User: A loop proline sits among arginines and lysines at this site on the addiction module toxin RelE, from Verrucomicrobiota. How does a 90-residue minibinder meet that surface?

Target sequence: MKKPVEIILSTIHVGNVRRVVTLGIDDQDLAKKFLTKLGKDDGRKLQQLTARISRVADHHTYEHETIFNHVGDGLYEFKRPGIRLYAFYDSLGNDHHLILCTSGGTKNNKKEQNADITKAKQLKDRYFKAKADNPDHIVIEEDTP

Starting binder: MTIKEIKEKIKSAKDELSKLSDDLIESLSTNSNDELEDIILGYEVVLDALEDELEKFKGDNPEKYAEIMDLLKEAYKVIAYMDNEIEERQ

Folding the sequences together gives this model.
């Protein structure tokens, strides 16, 4: 019997207009792992990225091409020099404005960046497939103690 | 804060960022990339706080609000240009 896909969204920021979560699929949360490693390796870079995440979450109509750029097919990226965090928008239950972070990467060259974007789009597609199949199985977790 | 003071502070920040950007592009900067990123973060914090102050005038003076919001966007475009230059040098 095929096991249902499990989606767990871990909250990393609650802004004035949007909630930002990381996308966990079947016990794998690539964005959370990326942010955890970034914080351990370079806390200043994490702080700088977090400031831009907060600004996107707090404002309705701000132009974001510098910090939250559309990279195609409904995928977006948060940016700092050398760092990308990929994400997309959705609405779920009472949370009408979600940003779901799929995965992070470093900018090395165009081939590697395209591979990172392809992976992020695959994660987005897996999320929407799982949502279409079993919307009641998507869990939003608040910040852990 | 008055709306005039907000505009003046955003204009000052934009001009200072533009000078840093020009120096970086012409290889005249004495700052490391890490130092530049810290300086840019400082301006982002200031600009975000000024944006919060500006929002208080959206209802009362929508035309001036829009004018100053455009100036704010120009400042962030300078930051984006600097980010790209820093990234190209890493």
């Amino acid at each position: 019997m095929k096991k249902p896909v499990e989606i767990i969204l871990s909250t990393i920021h609650v802004g004035n207009v949007r909630r930002v979560v990381t996308l966990g699929i079947d016990d794998q949360d690539l964005a959370k792992k990326f942010l955890t490693k970034l914080g351990k390796d370079d806390g200043r870079k994490l702080q700088q990225l977090t400031a831009r995440i907060s600004r996107v979450a707090d404002h309705h109509t701000y132009e974001h091409e510098t910090i939250f750029n559309h990279v195609g097919d409904g995928l977006y990226e948060f940016k700092r020099p050398g760092i990308r965090l990929y994400a997309f928008y959705d609405s779920l239950g009472n949370d009408h404005h979600l940003i779901l972070c799929t995965s992070g990467g470093t900018k090395n060259n165009k081939k590697e960046q395209n591979a990172d974007i392809t992976k992020a789009k695959q994660l987005k597609d897996r999320y929407f497939k799982a949502k279409a199949d079993n919307p009641d199985h998507i869990v939003i977790e608040e910040d852990t103690p | 804060m008055t709306i005039k003071e907000i505009k003046e502070k955003i204009k000052s920040a934009k001009d200072e960022l533009s000078k840093l950007s020009d120096d970086l592009i012409e290889s005249l900067s004495t700052n490391s990339n890490d130092e530049l990123e810290d300086i840019i973060l400082g301006y982002e914090v200031v600009l975000d706080a000024l944006e919060d102050e500006l929002e208080k005038f959206k209802g009362d003076n929508p035309e001036k609000y829009a004018e100053i919001m455009d100036l704010l966007k120009e400042a962030y475009k300078v930051i984006a240009y600097m980010d790209n230059e820093i990234e190209e040098r890493q």

Expert: With its second and third helices, which pack against the proline and offer acidic side chains to the positive charges. Every structure and outcome here is a computed prediction, not a laboratory measurement. Each design mutates the template, meaning the best binder so far, and is compared with it.

User: How does E87A compare with the starting template?

Expert: It probably underperforms by a wide margin. Glu87, in the binder's third helix, forms salt bridges with target Arg84 and Lys107, hydrogen-bonds to the Gly82 backbone and rests against Pro81. Alanine cannot make those polar contacts, which may be why this design has no reliable placement on the target.

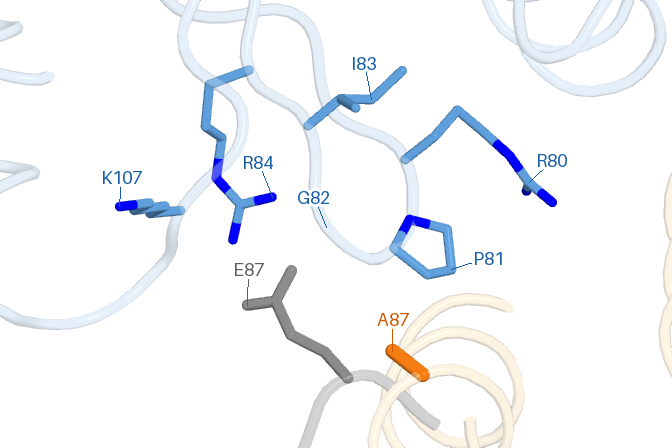
E87A near Pro81, Gly82, Arg84 and Lys107, with the old side chain gray, the new one orange and target residues blue. Throughout, dashed lines are the polar contacts of just the one model drawn; the text counts only contacts that most of the models share.

User: Would you keep E37D or drop it?

Expert: Drop it; predicted binding suffers. Glu37, in the binder's second helix, pairs with target Arg80 and lies against Pro81. With aspartate, the binding mode becomes uncertain. The charge is unchanged but the side chain is a carbon shorter, suggesting that reach matters.

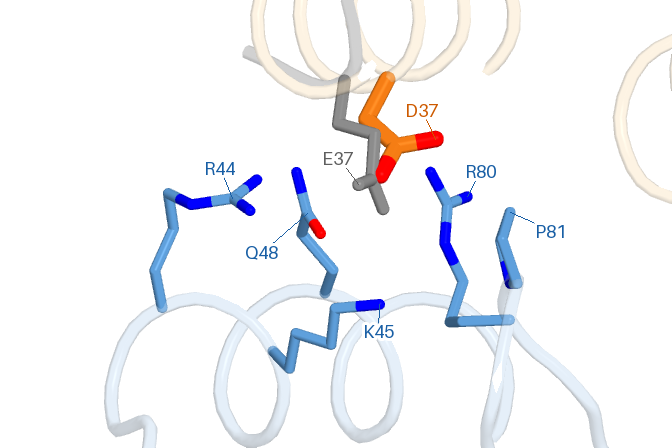
E37D beside target Lys45, Arg80 and Pro81.

User: Does A80G reduce affinity?

Expert: No, predicted affinity rises, and this becomes the template. Binder Ala80, in the third helix, packs against target Thr66, which glycine only grazes. Binder Asp48 gains a salt bridge to target Arg55, and binder Tyr76 a backbone hydrogen bond with Thr66. Removing the methyl group may let the helices settle more favorably.

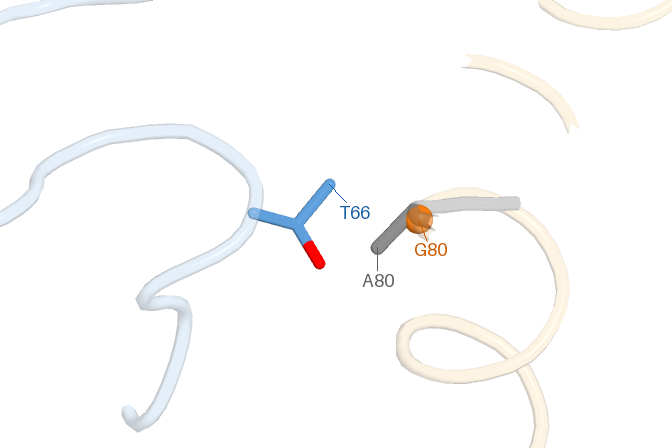
A80G beside target Thr66.

User: Is E37L better than the template, worse or the same?

Expert: Far worse, in the prediction. Binder Glu37 now bridges to target Lys45 and Arg80, whereas the leucine design finds no convincing position. A hydrocarbon side chain presumably cannot replace an acid between these positive groups.

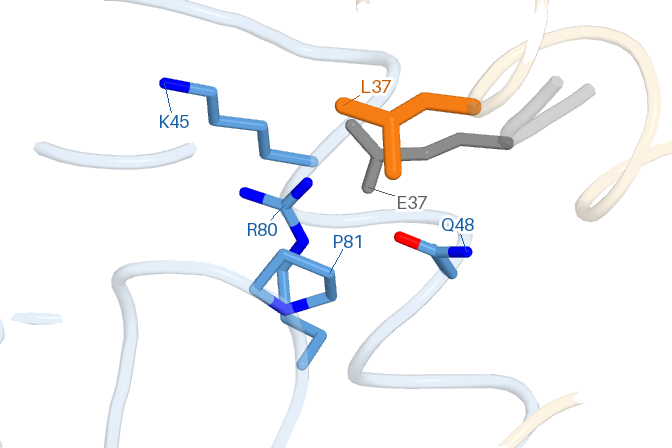
E37L with target Lys45, Gln48, Arg80 and Pro81.

User: Evaluate E37R together with I79D.

Expert: The pair probably falls far below the template, and its placement is uncertain. Arginine puts a positive charge where binder Glu37 pairs with target Lys45 and Arg80. Aspartate replaces Ile79, a hydrophobic residue of the binder's third helix that skims target Arg52 and Thr66. Charge repulsion is plausible, but either mutation could contribute.

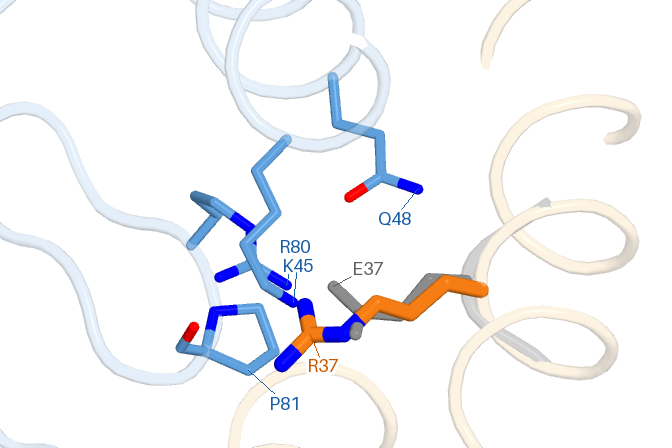
E37R laid onto the earlier design's pose, near target Lys45, Arg80 and Pro81.

User: Should D83L be kept or dropped?

Expert: Dropped; binding is expected to weaken. Asp83, in the binder's third helix, pairs with target Arg52 and touches Pro81. Leucine preserves the proline contact but loses the salt bridge, a likely cause of the decline. Binder Glu37 also loses its link to target Lys45.

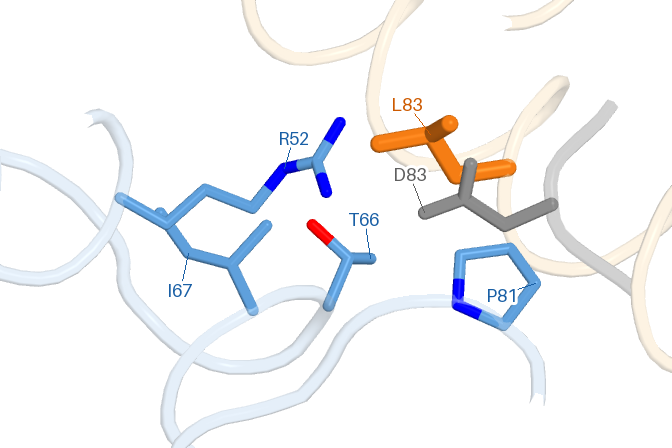
D83L with target Arg52, Thr66, Ile67 and Pro81.

User: Does L41T lower affinity?

Expert: No, modelled affinity increases, so L41T joins the template. Leu41, in the binder's second helix, lies against target Gln47 and Gln48, while threonine only brushes Gln48 and Arg80. Binder Ile79 now packs against target Thr66, and binder Glu87 against target Gly82. A smaller, more polar residue may suit this polar patch and ease packing elsewhere.

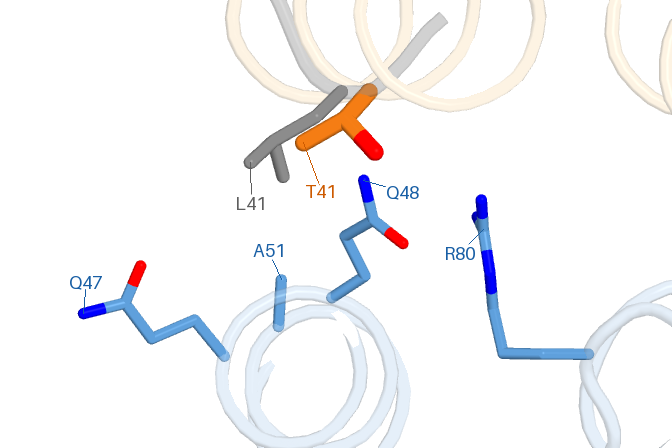
L41T near target Gln47, Gln48 and Arg80.

User: Is D48W better, worse or the same?

Expert: Better, as predicted binding goes, and it becomes the template. Asp48, in the binder's second helix, hydrogen-bonds to target His59. Tryptophan instead spreads across target Ala51, Arg52, Arg55 and Ile67, and binder Asp52 gains a salt bridge to Arg55. The broad ring's packing may outweigh the contacts lost between binder Glu51 and target His59, and between binder Tyr76 and target Arg55.

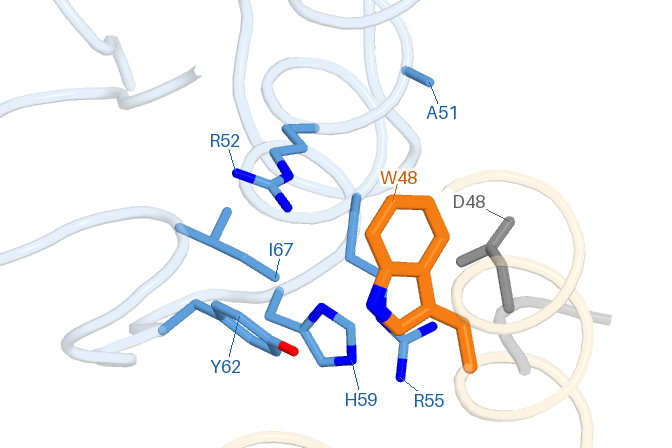
D48W among target Ala51, Arg52, Arg55, His59 and Ile67.

User: How does T41N with W48N compare with the template?

Expert: It probably underperforms. Binder Asn41 meets target Gln48 more fully than threonine does. Binder Asn48 contacts target Arg55, including through a backbone hydrogen bond, but gives up tryptophan's packing against Ala51, Arg52 and Ile67. That loss could explain the result, though neither mutation is tested alone.

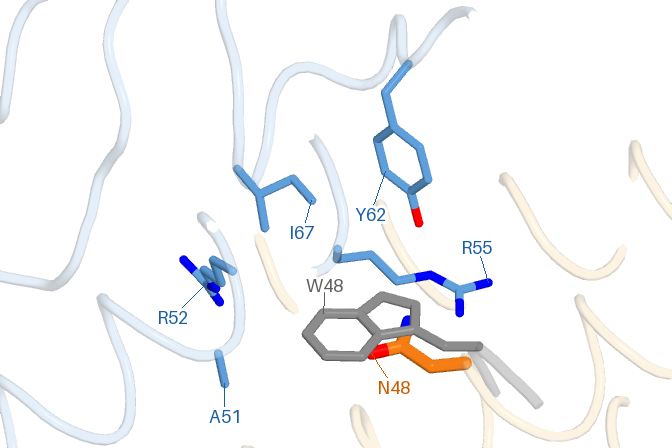
W48N among target Ala51, Arg52, Arg55 and Ile67.

User: Would you keep E8A?

Expert: Either way; predicted binding hardly shifts, so the template stays. Position 8 is in the binder's first helix, where neither glutamate nor alanine makes a lasting target contact.

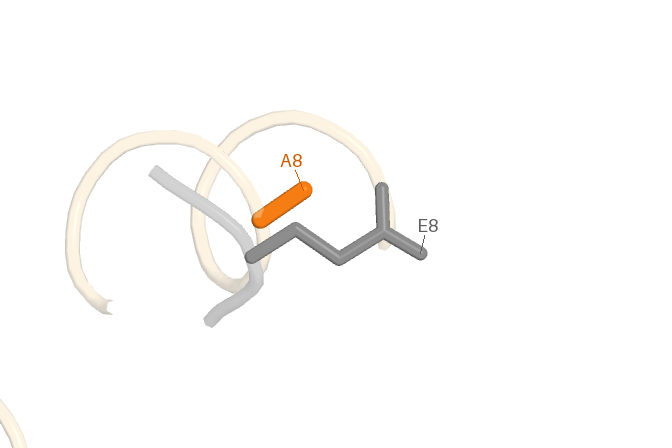
E8A, with no target residue close enough to draw.

User: Do E44I and W48S together reduce affinity?

Expert: No, computed affinity improves, and both enter the template. In the binder's second helix, Ile44 trades glutamate's salt bridge with target Arg52 for packing against Arg52 and Arg55, whose stems offer nonpolar surface. Binder Ser48 trades tryptophan's packing for hydrogen bonds with target His59.

The binder also shifts. Its Glu37 switches from target Arg80 to Arg52, its Glu51 meets target His59 and its Met69 meets target Tyr62, while its Asp52 loses the bridge to Arg55. Isoleucine may take over tryptophan's packing role, but the credit belongs to the pair.

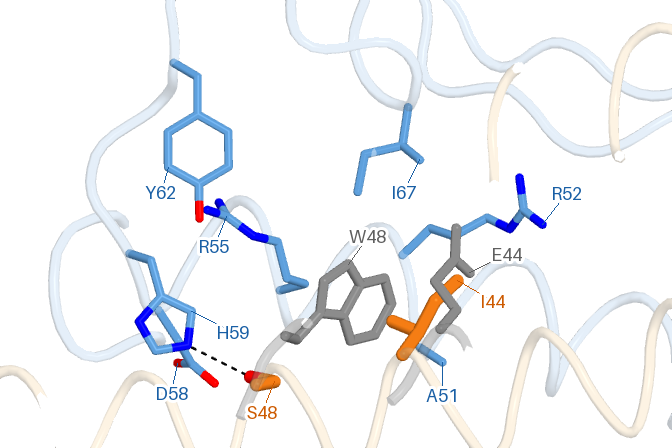
E44I and W48S near target Arg52, Arg55 and His59.

User: Is Q90M better, worse or the same?

Expert: About the same in the prediction, so it is not adopted. At the binder's tip, Gln90 grazes target Pro81 and Gly82. Methionine packs against both, and binder Asp34 gains a salt bridge to target Lys45, yet the added contacts bring no evident benefit.

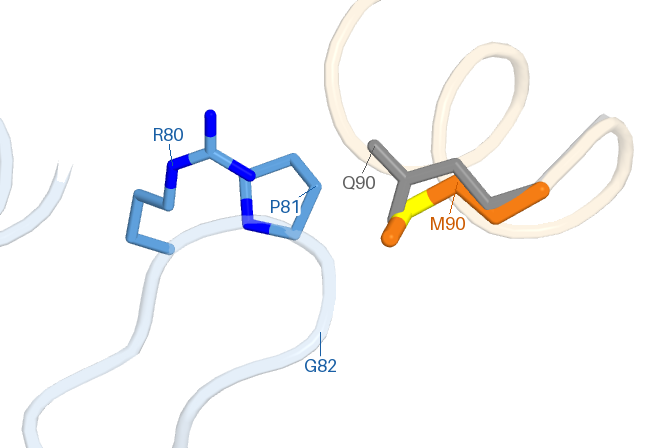
Q90M beside target Arg80, Pro81 and Gly82.

User: Evaluate D38M against the template.

Expert: It probably does worse. Asp38, in the binder's second helix, rests against target Arg44 and hydrogen-bonds to Gln48. Methionine touches both but loses the hydrogen bond, and binder Asp34 loses its salt bridge to Arg44. This patch seems to prefer a polar partner.

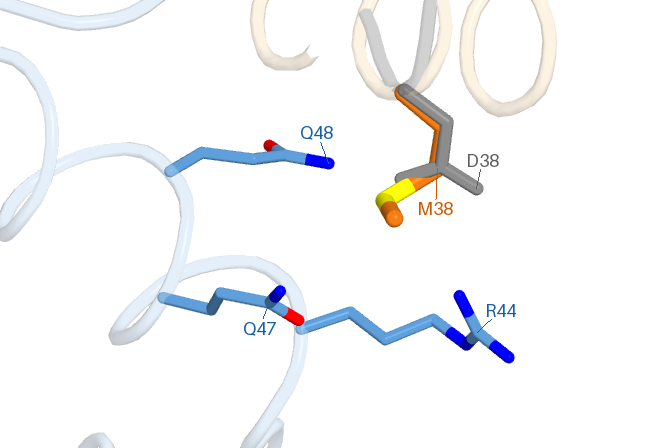
D38M with target Arg44, Gln47 and Gln48.

User: Would you keep or drop E51H combined with Q90M?

Expert: Either way; expected binding is about level, and the template stands. Glu51, in the binder's second helix, pairs with target Arg55, touches His59 and hydrogen-bonds to Tyr62. Histidine hydrogen-bonds to Arg55 and contacts target His59 and Thr61, while binder Met90 again covers target Pro81 and Gly82. Gains and losses may roughly cancel.

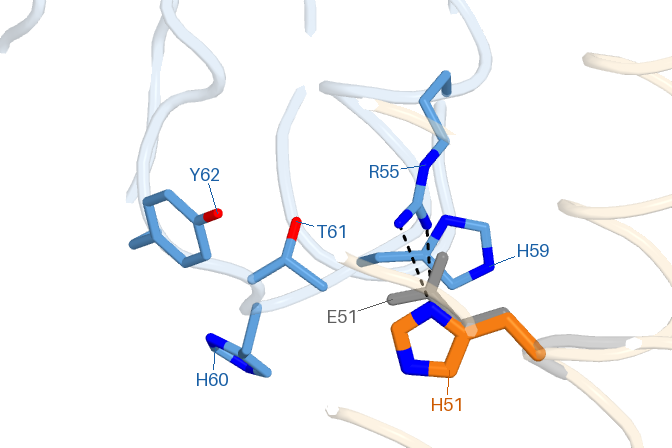
E51H near target Arg55, His59, Thr61 and Tyr62.

User: Does S48D weaken binding?

Expert: Yes, predicted affinity falls, so serine stays. Binder Asp48 still hydrogen-bonds to target His59 and also touches Arg55, but it loses serine's backbone hydrogen bond and sits close to target Asp58. Repulsion between the acids is a plausible cost, even on a largely positive surface.

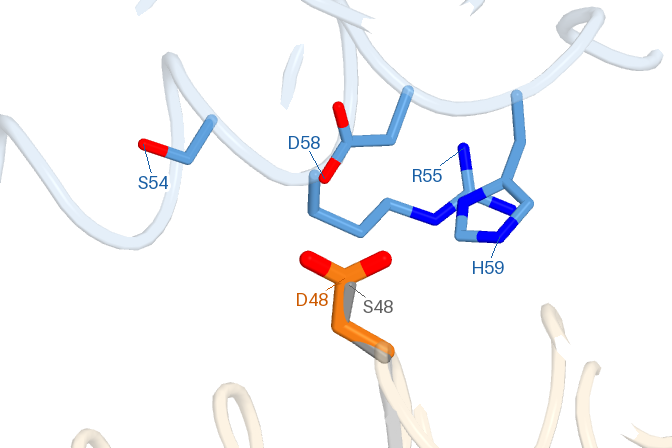
S48D beside target Arg55, Asp58 and His59.

User: Is Y76N better, worse or the same?

Expert: Worse, by the prediction. Tyr76, in the binder's third helix, packs against target Arg55 and Tyr62 and has a backbone hydrogen bond with Thr66. Asparagine makes only glancing contact with Arg55 and Thr66, probably because it is too short to span the gap.

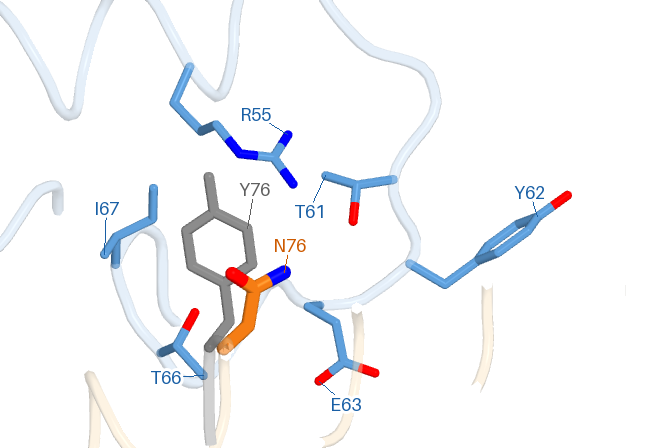
Y76N with target Arg55, Tyr62 and Thr66.

User: How does Y76E compare with the template?

Expert: It probably matches it, and tyrosine is retained. Binder Glu76 replaces the ring's contacts with a salt bridge to target Arg55 and a hydrogen bond to His64. Taken with Y76N, this suggests the position needs to engage Arg55, whether by packing or by charge.

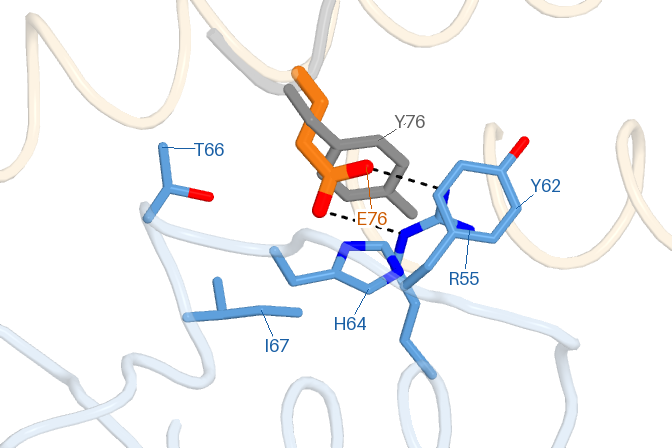
Y76E with target Arg55, Tyr62 and His64.

User: Would you keep N84V combined with E87A?

Expert: Drop it; modelled binding suffers greatly. Asn84, in the binder's third helix, just reaches target Lys79, and valine has no consistent contact. Binder Ala87 still touches target Pro81 but loses glutamate's links to Gly82, Arg84 and Lys107. Since E87A alone is very damaging in the starting design, it is the likelier cause.

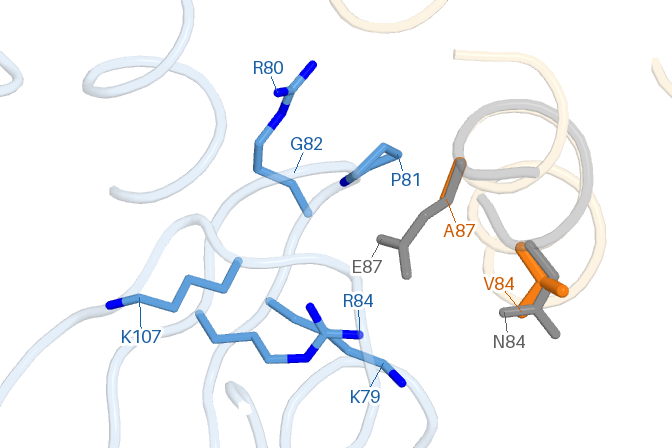
N84V and E87A near target Lys79, Pro81, Arg84 and Lys107.

User: Do E37R and D83R together reduce affinity?

Expert: Yes, predicted affinity drops sharply. Binder Glu37 and Asp83 both pair with target Arg52 and lie against Pro81. With both charges reversed, no dependable binding mode emerges. The arginines probably repel Arg52, though their separate effects are unknown.

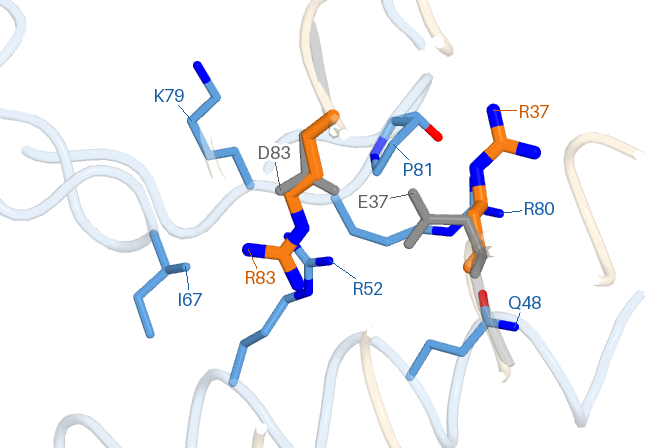
E37R and D83R laid onto the earlier design's pose, near target Arg52, Arg80 and Pro81.

User: Which design is best overall?

Expert: The one carrying L41T, E44I, D48S and A80G relative to the start. It is predicted to bind far better than the starting binder, with a confidently modelled interface.

Final sequence: MTIKEIKEKIKSAKDELSKLSDDLIESLSTNSNDELEDIITGYIVVLSALEDELEKFKGDNPEKYAEIMDLLKEAYKVIGYMDNEIEERQ

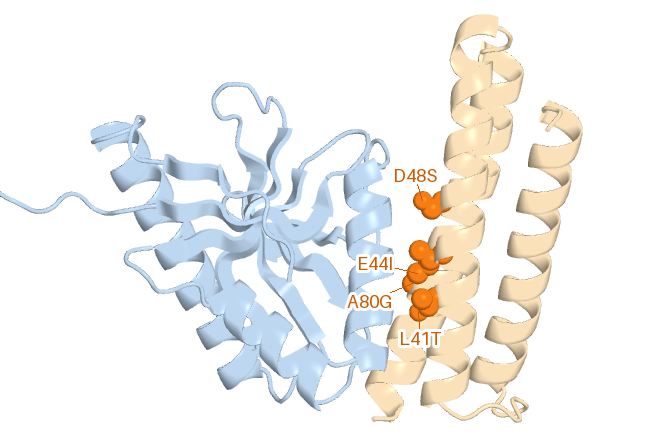
The final complex, with the target pale blue, the binder pale orange and side chains that differ from the start as orange spheres.

User: What does this target want from a binder?

Expert: The predictions favor acids around target Pro81: binder Glu87 reaching target Arg84 and Lys107, and binder Glu37 and Asp83 sharing target Arg52. Binder Asp38 supplies a polar partner for target Arg44 and Gln48.

They also favor smaller residues at binder positions 41 and 80, namely threonine and glycine. Hydrophobic packing along target Arg52 and Arg55 appears useful, from binder Trp48 or, better, from Ile44 combined with a Ser48 that hydrogen-bonds to target His59. Binder position 76 suits a side chain long enough to engage target Arg55, either tyrosine or glutamate. The mutations tried at binder positions 8 and 90 make little difference.

The predictions argue against shortening binder Glu37, removing or reversing the acids around the proline, and placing methionine at binder position 38, asparagine at 76, or aspartate at 48, next to the target's own Asp58.